# Nanobody mutations against a bacterial GIY-YIG domain-containing protein

Target, a bacterial GIY-YIG domain-containing protein: MWYVYVLISEMDGRRYIGCSGDLQRRMREHEDGMVASTRARRPLKLIHTEQFGSRIDAMKREKFFKTGKGREFLKLSGF

Starting nanobody, numbered sequentially along the chain: QVQLQESGGGLVQPGGSLRLSCAASGTSFSILVMGWYRQAPGKERELVASIVGDTWTQYAESVEGRFTISRDNVKNTLYLQMNSLKPEDTAMYYCRDQTSGSWGQGTQVTVSS

Computed backbone of the complex, before any changes:
Amino acid sequence: MWYVYVLISEMDGRRYIGCSGDLQRRMREHEDGMVASTRARRPLKLIHTEQFGSRIDAMKREKFFKTGKGREFLKLSGF
Amino acid sequence: QVQLQESGGGLVQPGGSLRLSCAASGTSFSILVMGWYRQAPGKERELVASIVGDTWTQYAESVEGRFTISRDNVKNTLYLQMNSLKPEDTAMYYCRDQTSGSWGQGTQVTVSS
């Protein structure tokens, strides 16, 4: 199983969008400061996830969320 | 399709405790990411706590140290232990499967002032 996830930074109020095959481990890595792009933006909150049967489909969804349409979708959904 | 049913709400005095339960049932899919939300009258629904897998948890600042989210994978049940309850904790509490977006019907928690 692959997951697309959306974090919100309590430091700056901005989203981070990622994709992982092991979501529990990935959340721990973000929390522990092991992800350079989010290290200085902690604390982070997990606000949205989506599950996919394939890595390719998860990566496509991650890419969509990084577009203007994807950001609008997240905003309208309360994320 | 996941079906979620909350229980354990009620009327409690300030400083008291309640334990909410959320029984999950339905078609087979991953329930890896689960959460508790609450909505007070006239307010937006807010995240109270969530859990990823067995051990990664997060809490709203207003409840941290007082509430504990946990799960029992044998019973497919999500829990919220609520201690040191305050009048501002009064709300309808909802269980959510964050992966599918499914919601429970809610259970009322009322902390009398």
């Amino acid at each position: 199983m692959w997951y697309v996830y959306v974090l919100i930074s309590e430091m700056d109020g901005r989203r981070y969008i990622g994709c992982s095959g092991d979501l529990q481990r990935r959340m721990r890595e973000h929390e522990d400061g092991m992800v350079a792009s989010t290290r200085a933006r902690r604390p982070l909150k997990l606000i949205h996830t989506e599950q996919f049967g394939s890595r390719i489909d998860a990566m496509k969804r991650e890419k969509f969320f990084k577009t203007g349409k994807g950001r609008e979708f997240l905003k309208l959904s309360g994320f | 399709q996941v079906q979620l049913q909350e229980s354990g709400g009620g009327l409690v005095q300030p400083g008291g405790s309640l334990r909410l339960s959320c029984a999950a049932s339905g078609t087979s899919f991953s329930i890896l990411v689960m959460g508790w939300y609450r909505q007070a009258p006239g307010k937006e629904r807010e995240l109270v706590a969530s859990i990823v897998g067995d051990t990664w948890t997060q809490y709203a600042e207003s409840v941290e140290g007082r509430f504990t989210i946990s799960r029992d994978n044998v019973k497919n049940t999500l829990y919220l232990q609520m201690n040191s309850l305050k009048p501002e904790d009064t709300a309808m509490y909802y269980c959510r499967d964050q992966t599918s977006g499914s919601w429970g019907q809610g259970t009322q928690v009322t902390v009398s002032s």

All structures and effects here are computational predictions, not experimental measurements.

## Val52→Leu

The nanobody's Val52, in CDR2, rests against the target's helical Leu23 and Gln24. Given Val52→Leu, the mutant is expected to bind far more weakly than the reference, currently the starting design. No reliable complex emerges. Leucine is still hydrophobic but reaches farther, so space against this helix is probably tight.

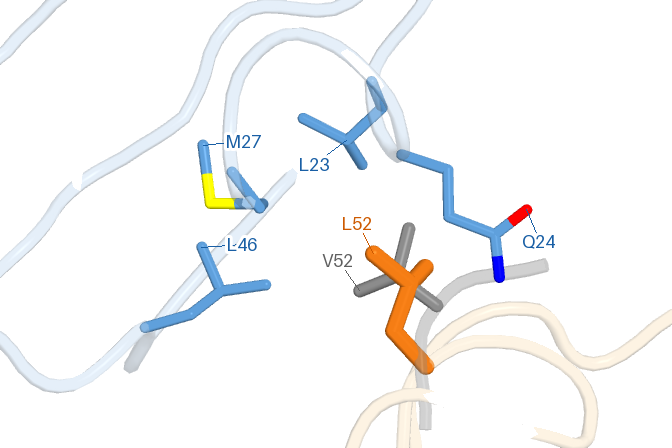
Val52→Leu beside target Leu23, Gln24, Met27 and Leu46, with the old side chain gray, the new one orange and target residues blue. The close-ups each come from a single predicted structure, whose polar contacts are dashed; the text counts only contacts that most of the models share.

## Trp56→Tyr

Trp56, in CDR2, lies against the target's Met27, Arg28 and Leu46 and hydrogen-bonds to its Glu31. The Trp56→Tyr mutant behaves as a severely compromised binder in the predictions. Its placement becomes uncertain. Tyrosine's smaller ring and differently positioned donor probably cannot reproduce both the packing and the hydrogen bond.

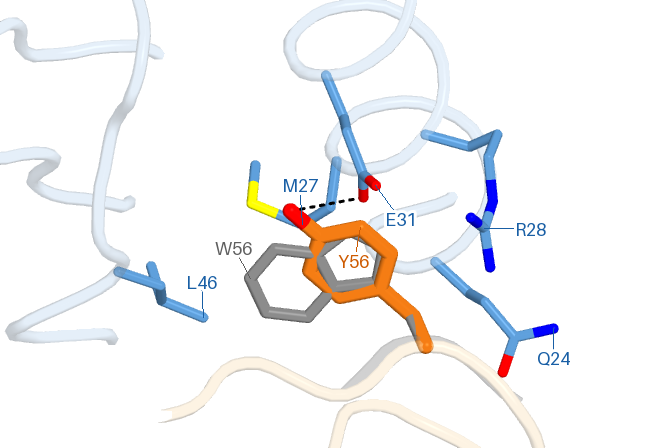
Trp56→Tyr near target Met27, Arg28, Glu31 and Leu46.

## Val33→Thr and Gly53→Tyr

Val33, in CDR1, contacts the target's strand residue Thr49, while Gly53, in CDR2, grazes its Gln24. With both mutations included, the nanobody is predicted to underperform the reference. It docks differently: Thr33 meets target His48 and hydrogen-bonds to the Thr49 backbone, while Tyr53 only brushes target Tyr3, Leu23 and Gln51. Added polarity or added bulk could be responsible.

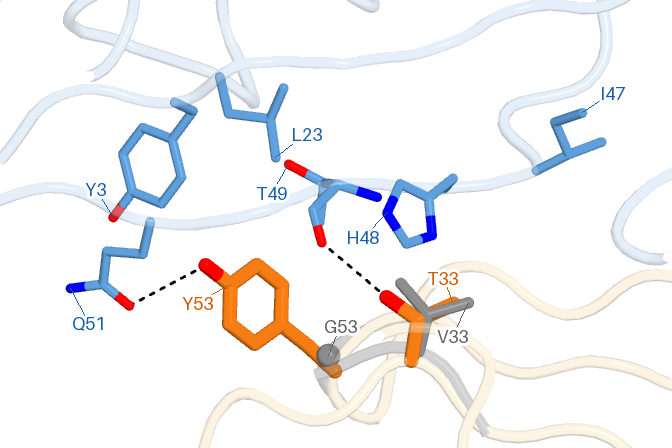
Val33→Thr and Gly53→Tyr near target Tyr3, Leu23, His48, Thr49 and Gln51, with the old binder overlaid on the new pose.

## Leu32→Ser and Gln58→Met

Leu32, in CDR1, sits against target Tyr3 and Leu23. Gln58, in CDR2, contacts target Lys45 and Leu46 and hydrogen-bonds to the latter's backbone. Given these mutations, predicted binding falls far short of the reference. There is no dependable pose. Serine gives up hydrophobic surface and methionine cannot donate that hydrogen bond, so either might be costly.

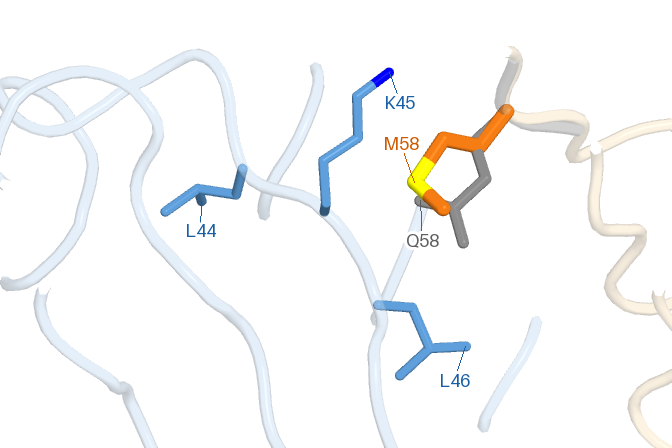
Gln58→Met near target Leu44, Lys45 and Leu46, with the mutant overlaid on the earlier pose.

## Leu32→Arg and Arg96→Lys

Leu32 covers target Tyr3 and Leu23, whereas the nanobody's Arg96, in CDR3, just reaches target Phe79. This mutant is modelled as a much poorer binder than the reference. It finds no convincing placement. A charge on that hydrophobic patch is the likelier problem, although this pair cannot separate the two effects.

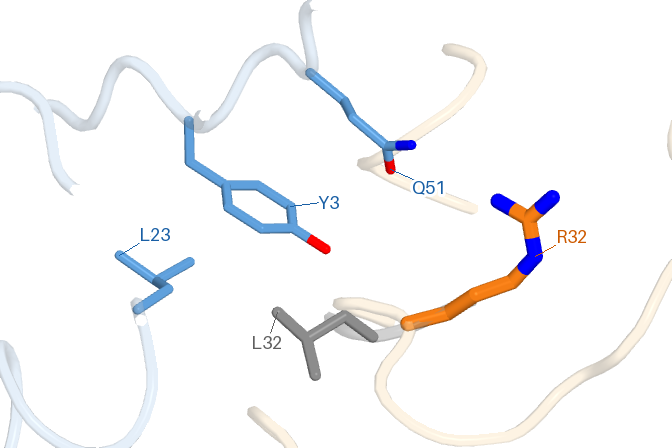
Leu32→Arg near target Tyr3, Leu23 and Gln51.

## Phe29→Glu and Ser100→Arg

Neither Phe29 in CDR1 nor Ser100 in CDR3 makes lasting contact with the target. With both mutations in place, the nanobody is predicted to outbind the reference, and it becomes the new one. Glu29 skims target Met1, Arg100 skims target Gln51, and the nanobody's Thr99 gains packing against target Tyr3. CDR3 may be better seated, but neither mutation can be credited separately.

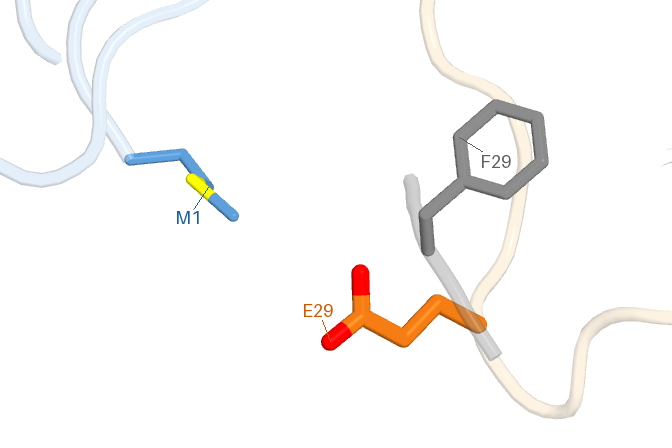
Phe29→Glu near target Met1, with the old binder overlaid on the new pose.

## Ser28→Thr and Leu32→Pro

In CDR1, Ser28 has no persistent target contact and Leu32 leans on target Tyr3 and Leu23. Given both mutations, the mutant is expected to roughly equal the reference in binding, and is not kept. Thr28 stays off the interface, and Pro32 retains only the Tyr3 contact. A nonpolar side chain against that ring may be enough.

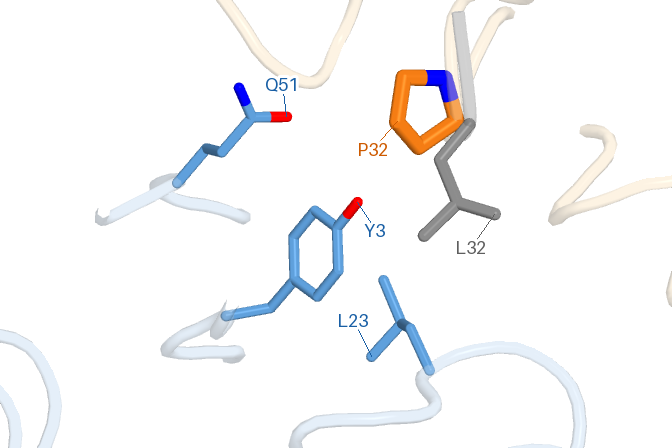
Leu32→Pro near target Tyr3, Leu23 and Gln51.

## Val33→Asn

In the current reference, Val33 lightly touches target Leu23, Leu46 and Thr49. The Val33→Asn mutant is computed to be a badly impaired binder. No trustworthy complex forms. Such light contacts hardly explain the loss, but an amide may be poorly accommodated beside two leucines, or valine may support the loop's shape.

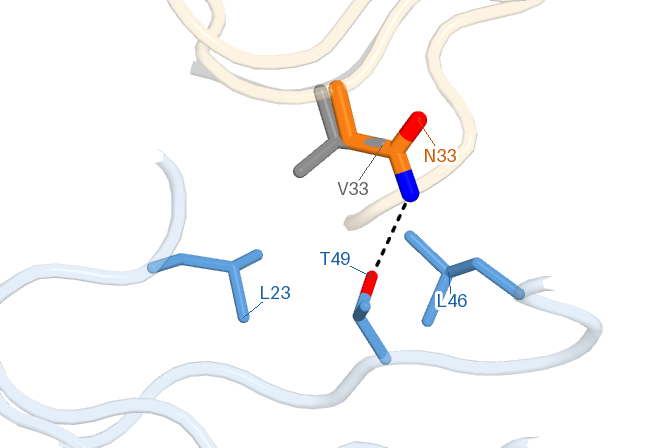
Val33→Asn near target Leu23, Leu46 and Thr49.

## Ser30→Pro

Ser30, in CDR1, has no regular partner on the target. With Ser30→Pro included, predicted binding tracks the reference closely, and the reference stays. Proline makes no lasting contact either, and the loop apparently tolerates its restricted backbone.

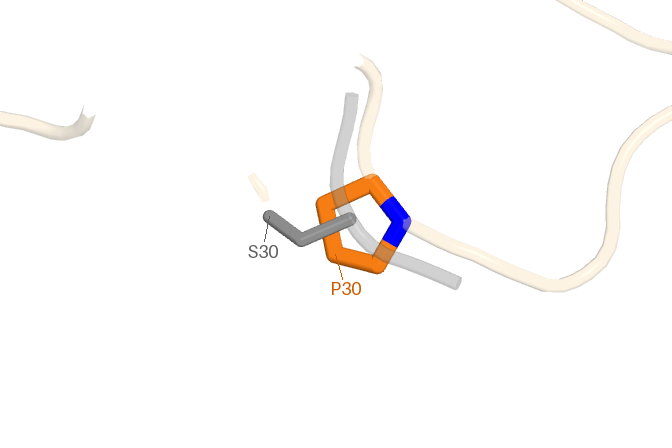
Ser30→Pro, with no target residue close enough to be drawn.

## Arg100→Tyr

The nanobody's Arg100 makes a glancing contact with target Gln51. Given Arg100→Tyr, the mutant is expected to fall short of the reference in binding. Tyr100 hydrogen-bonds to Gln51, but neighboring Thr99 loses its packing against target Tyr3. The new bond may not make up for a less well-seated loop.

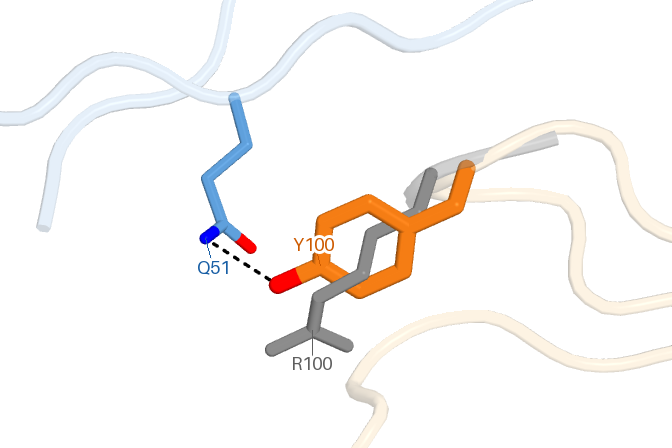
Arg100→Tyr beside target Gln51.

## Gln98→Glu

Gln98, in CDR3, hydrogen-bonds through its backbone to target Thr49. The Gln98→Glu mutant behaves as an improved binder in the predictions and takes over as the reference. Glu98 merely brushes Thr49, without that bond, so the contacts do not explain the gain. The added charge might matter.

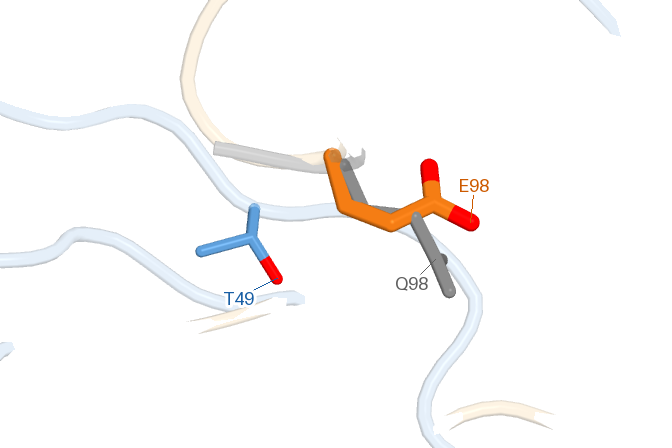
Gln98→Glu beside target Thr49.

## Glu98→Ile and Arg100→Tyr

The nanobody's Glu98 and Arg100 lightly touch target Thr49 and Gln51, respectively. With both replaced, it is predicted to underperform the reference by a wide margin. Its docking is unresolved. Tyr100 was already unfavorable in an earlier background, and swapping another charged residue for a hydrophobic one may compound the problem.

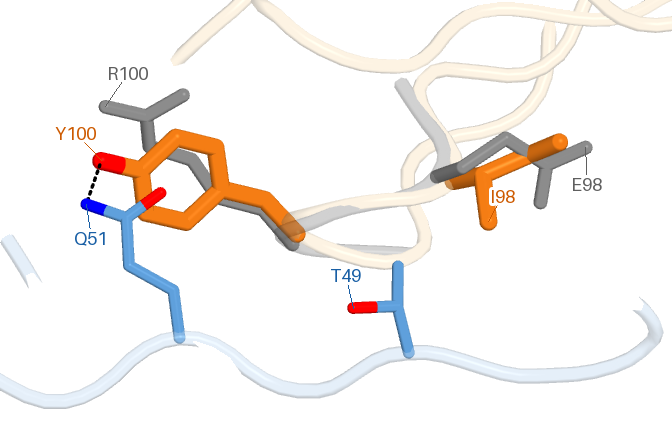
Glu98→Ile and Arg100→Tyr near target Thr49 and Gln51.

## Leu32→Arg

The nanobody's Leu32 still lies against target Tyr3 and Leu23. Given Leu32→Arg alone, expected binding drops far below the reference. No credible pose remains, and this time arginine is the only change. Since proline was tolerated, the patch probably accepts different nonpolar shapes but not a long, charged side chain.

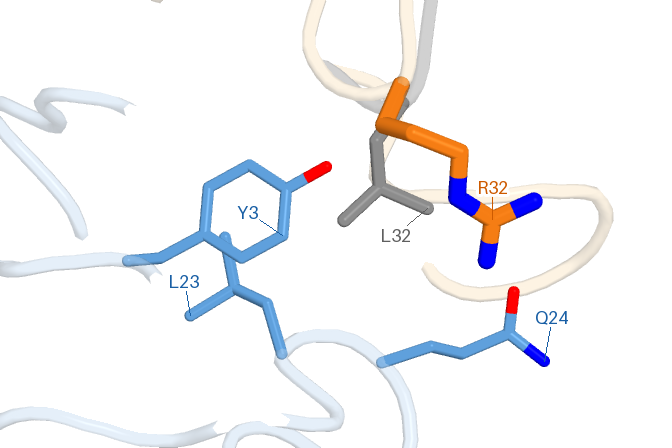
Leu32→Arg near target Tyr3, Leu23 and Gln24.

## Asp54→Thr and Thr99→Gly

Asp54, in CDR2, hydrogen-bonds through its backbone to target Gln24, and Thr99, in CDR3, rests on target Tyr3 and Gln51. This mutant is modelled as a stronger binder and becomes the reference.

Thr54 keeps the Gln24 bond, while Gly99 forms a backbone-to-backbone hydrogen bond with Gln51. The nanobody's Arg100 now packs against Gln51, and its Leu32 loses contact with target Leu23. Glycine may let CDR3 approach the strand more closely, though Thr54 could also contribute.

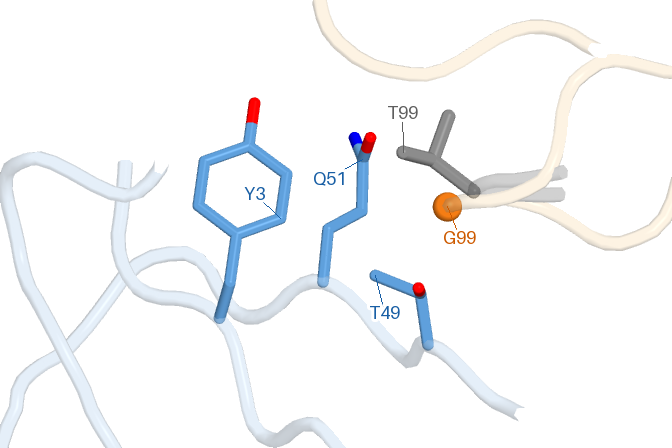
Thr99→Gly near target Tyr3, Thr49 and Gln51.

## Gly99→Trp

The nanobody's Gly99 shares a main-chain hydrogen bond with target Gln51. With Gly99→Trp included, it is predicted to bind far less well than the reference. The complex can no longer be placed reliably. Threonine fitted here, but an indole is probably too bulky so close to the strand.

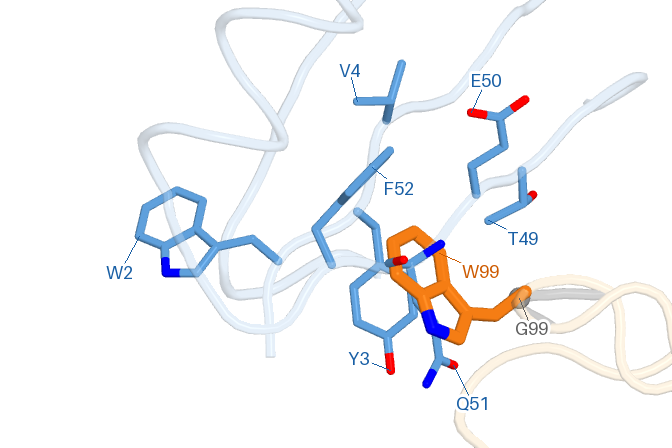
Gly99→Trp near target Tyr3, Thr49, Glu50 and Gln51, with the mutant overlaid on the earlier pose.

## Leu32→Gln and Gly53→Pro

The nanobody's Leu32 now rests on target Tyr3 alone, and its Gly53 grazes target Gln24. Given these mutations, the mutant is expected to fall well short of the reference in binding. No clear binding mode emerges. Glutamine makes a hydrophobic contact polar and proline could distort CDR2, so either may be responsible.

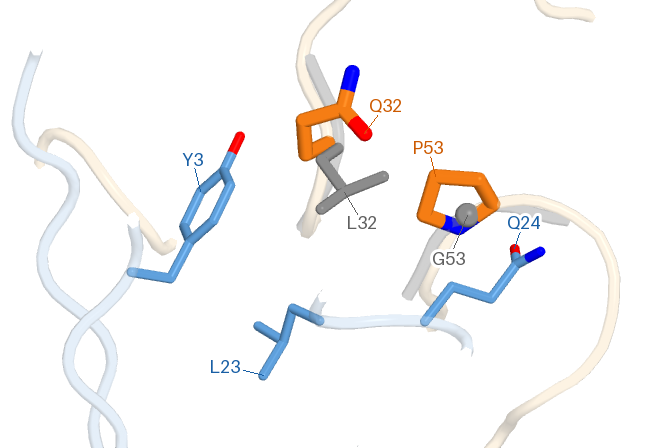
Leu32→Gln and Gly53→Pro near target Tyr3, Leu23 and Gln24, with the mutant overlaid on the earlier pose.

## The final design

The best design carries Phe29→Glu, Asp54→Thr, Gln98→Glu, Thr99→Gly and Ser100→Arg. It is predicted to bind far better than the starting nanobody, with a confidently modelled interface.

Final sequence: QVQLQESGGGLVQPGGSLRLSCAASGTSESILVMGWYRQAPGKERELVASIVGTTWTQYAESVEGRFTISRDNVKNTLYLQMNSLKPEDTAMYYCRDEGRGSWGQGTQVTVSS

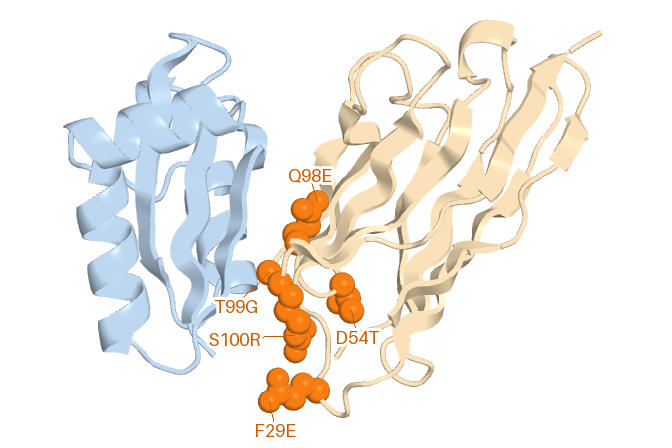
The whole final complex, with the target pale blue, the binder pale orange and side chains that differ from the start as orange spheres.

## What this target wants from a binder

The predictions favor a closely fitted CDR2. Compact Val52 sits against the target's helical Leu23, Gln24 and Met27, while Trp56 covers target Met27 and Leu46 and hydrogen-bonds to Glu31. Even conservative replacements at these two positions are strongly disfavored. Gln58 bonds to the target's Leu46 backbone, and the backbones of nanobody residues 54, 55 and 59 bond to target Gln24, Arg28 and Lys45, respectively.

In CDR1, the predictions favor nonpolar side chains: leucine or proline at 32 against target Tyr3, and valine at 33 against target Tyr3 and Thr49. Positions 28 and 30 appear more permissive. In CDR3, they favor Glu98, a small residue at 99 and Arg100 along target Thr49 and Gln51, though Gly99 was introduced only together with Thr54.

The changes to avoid are arginine at 32, asparagine at 33, leucine at 52, tyrosine at 56 or 100, and tryptophan at 99. Other polar residues at 32 and 33, and replacements of Gly53 or Gln58, also look risky, but were tested only in pairs.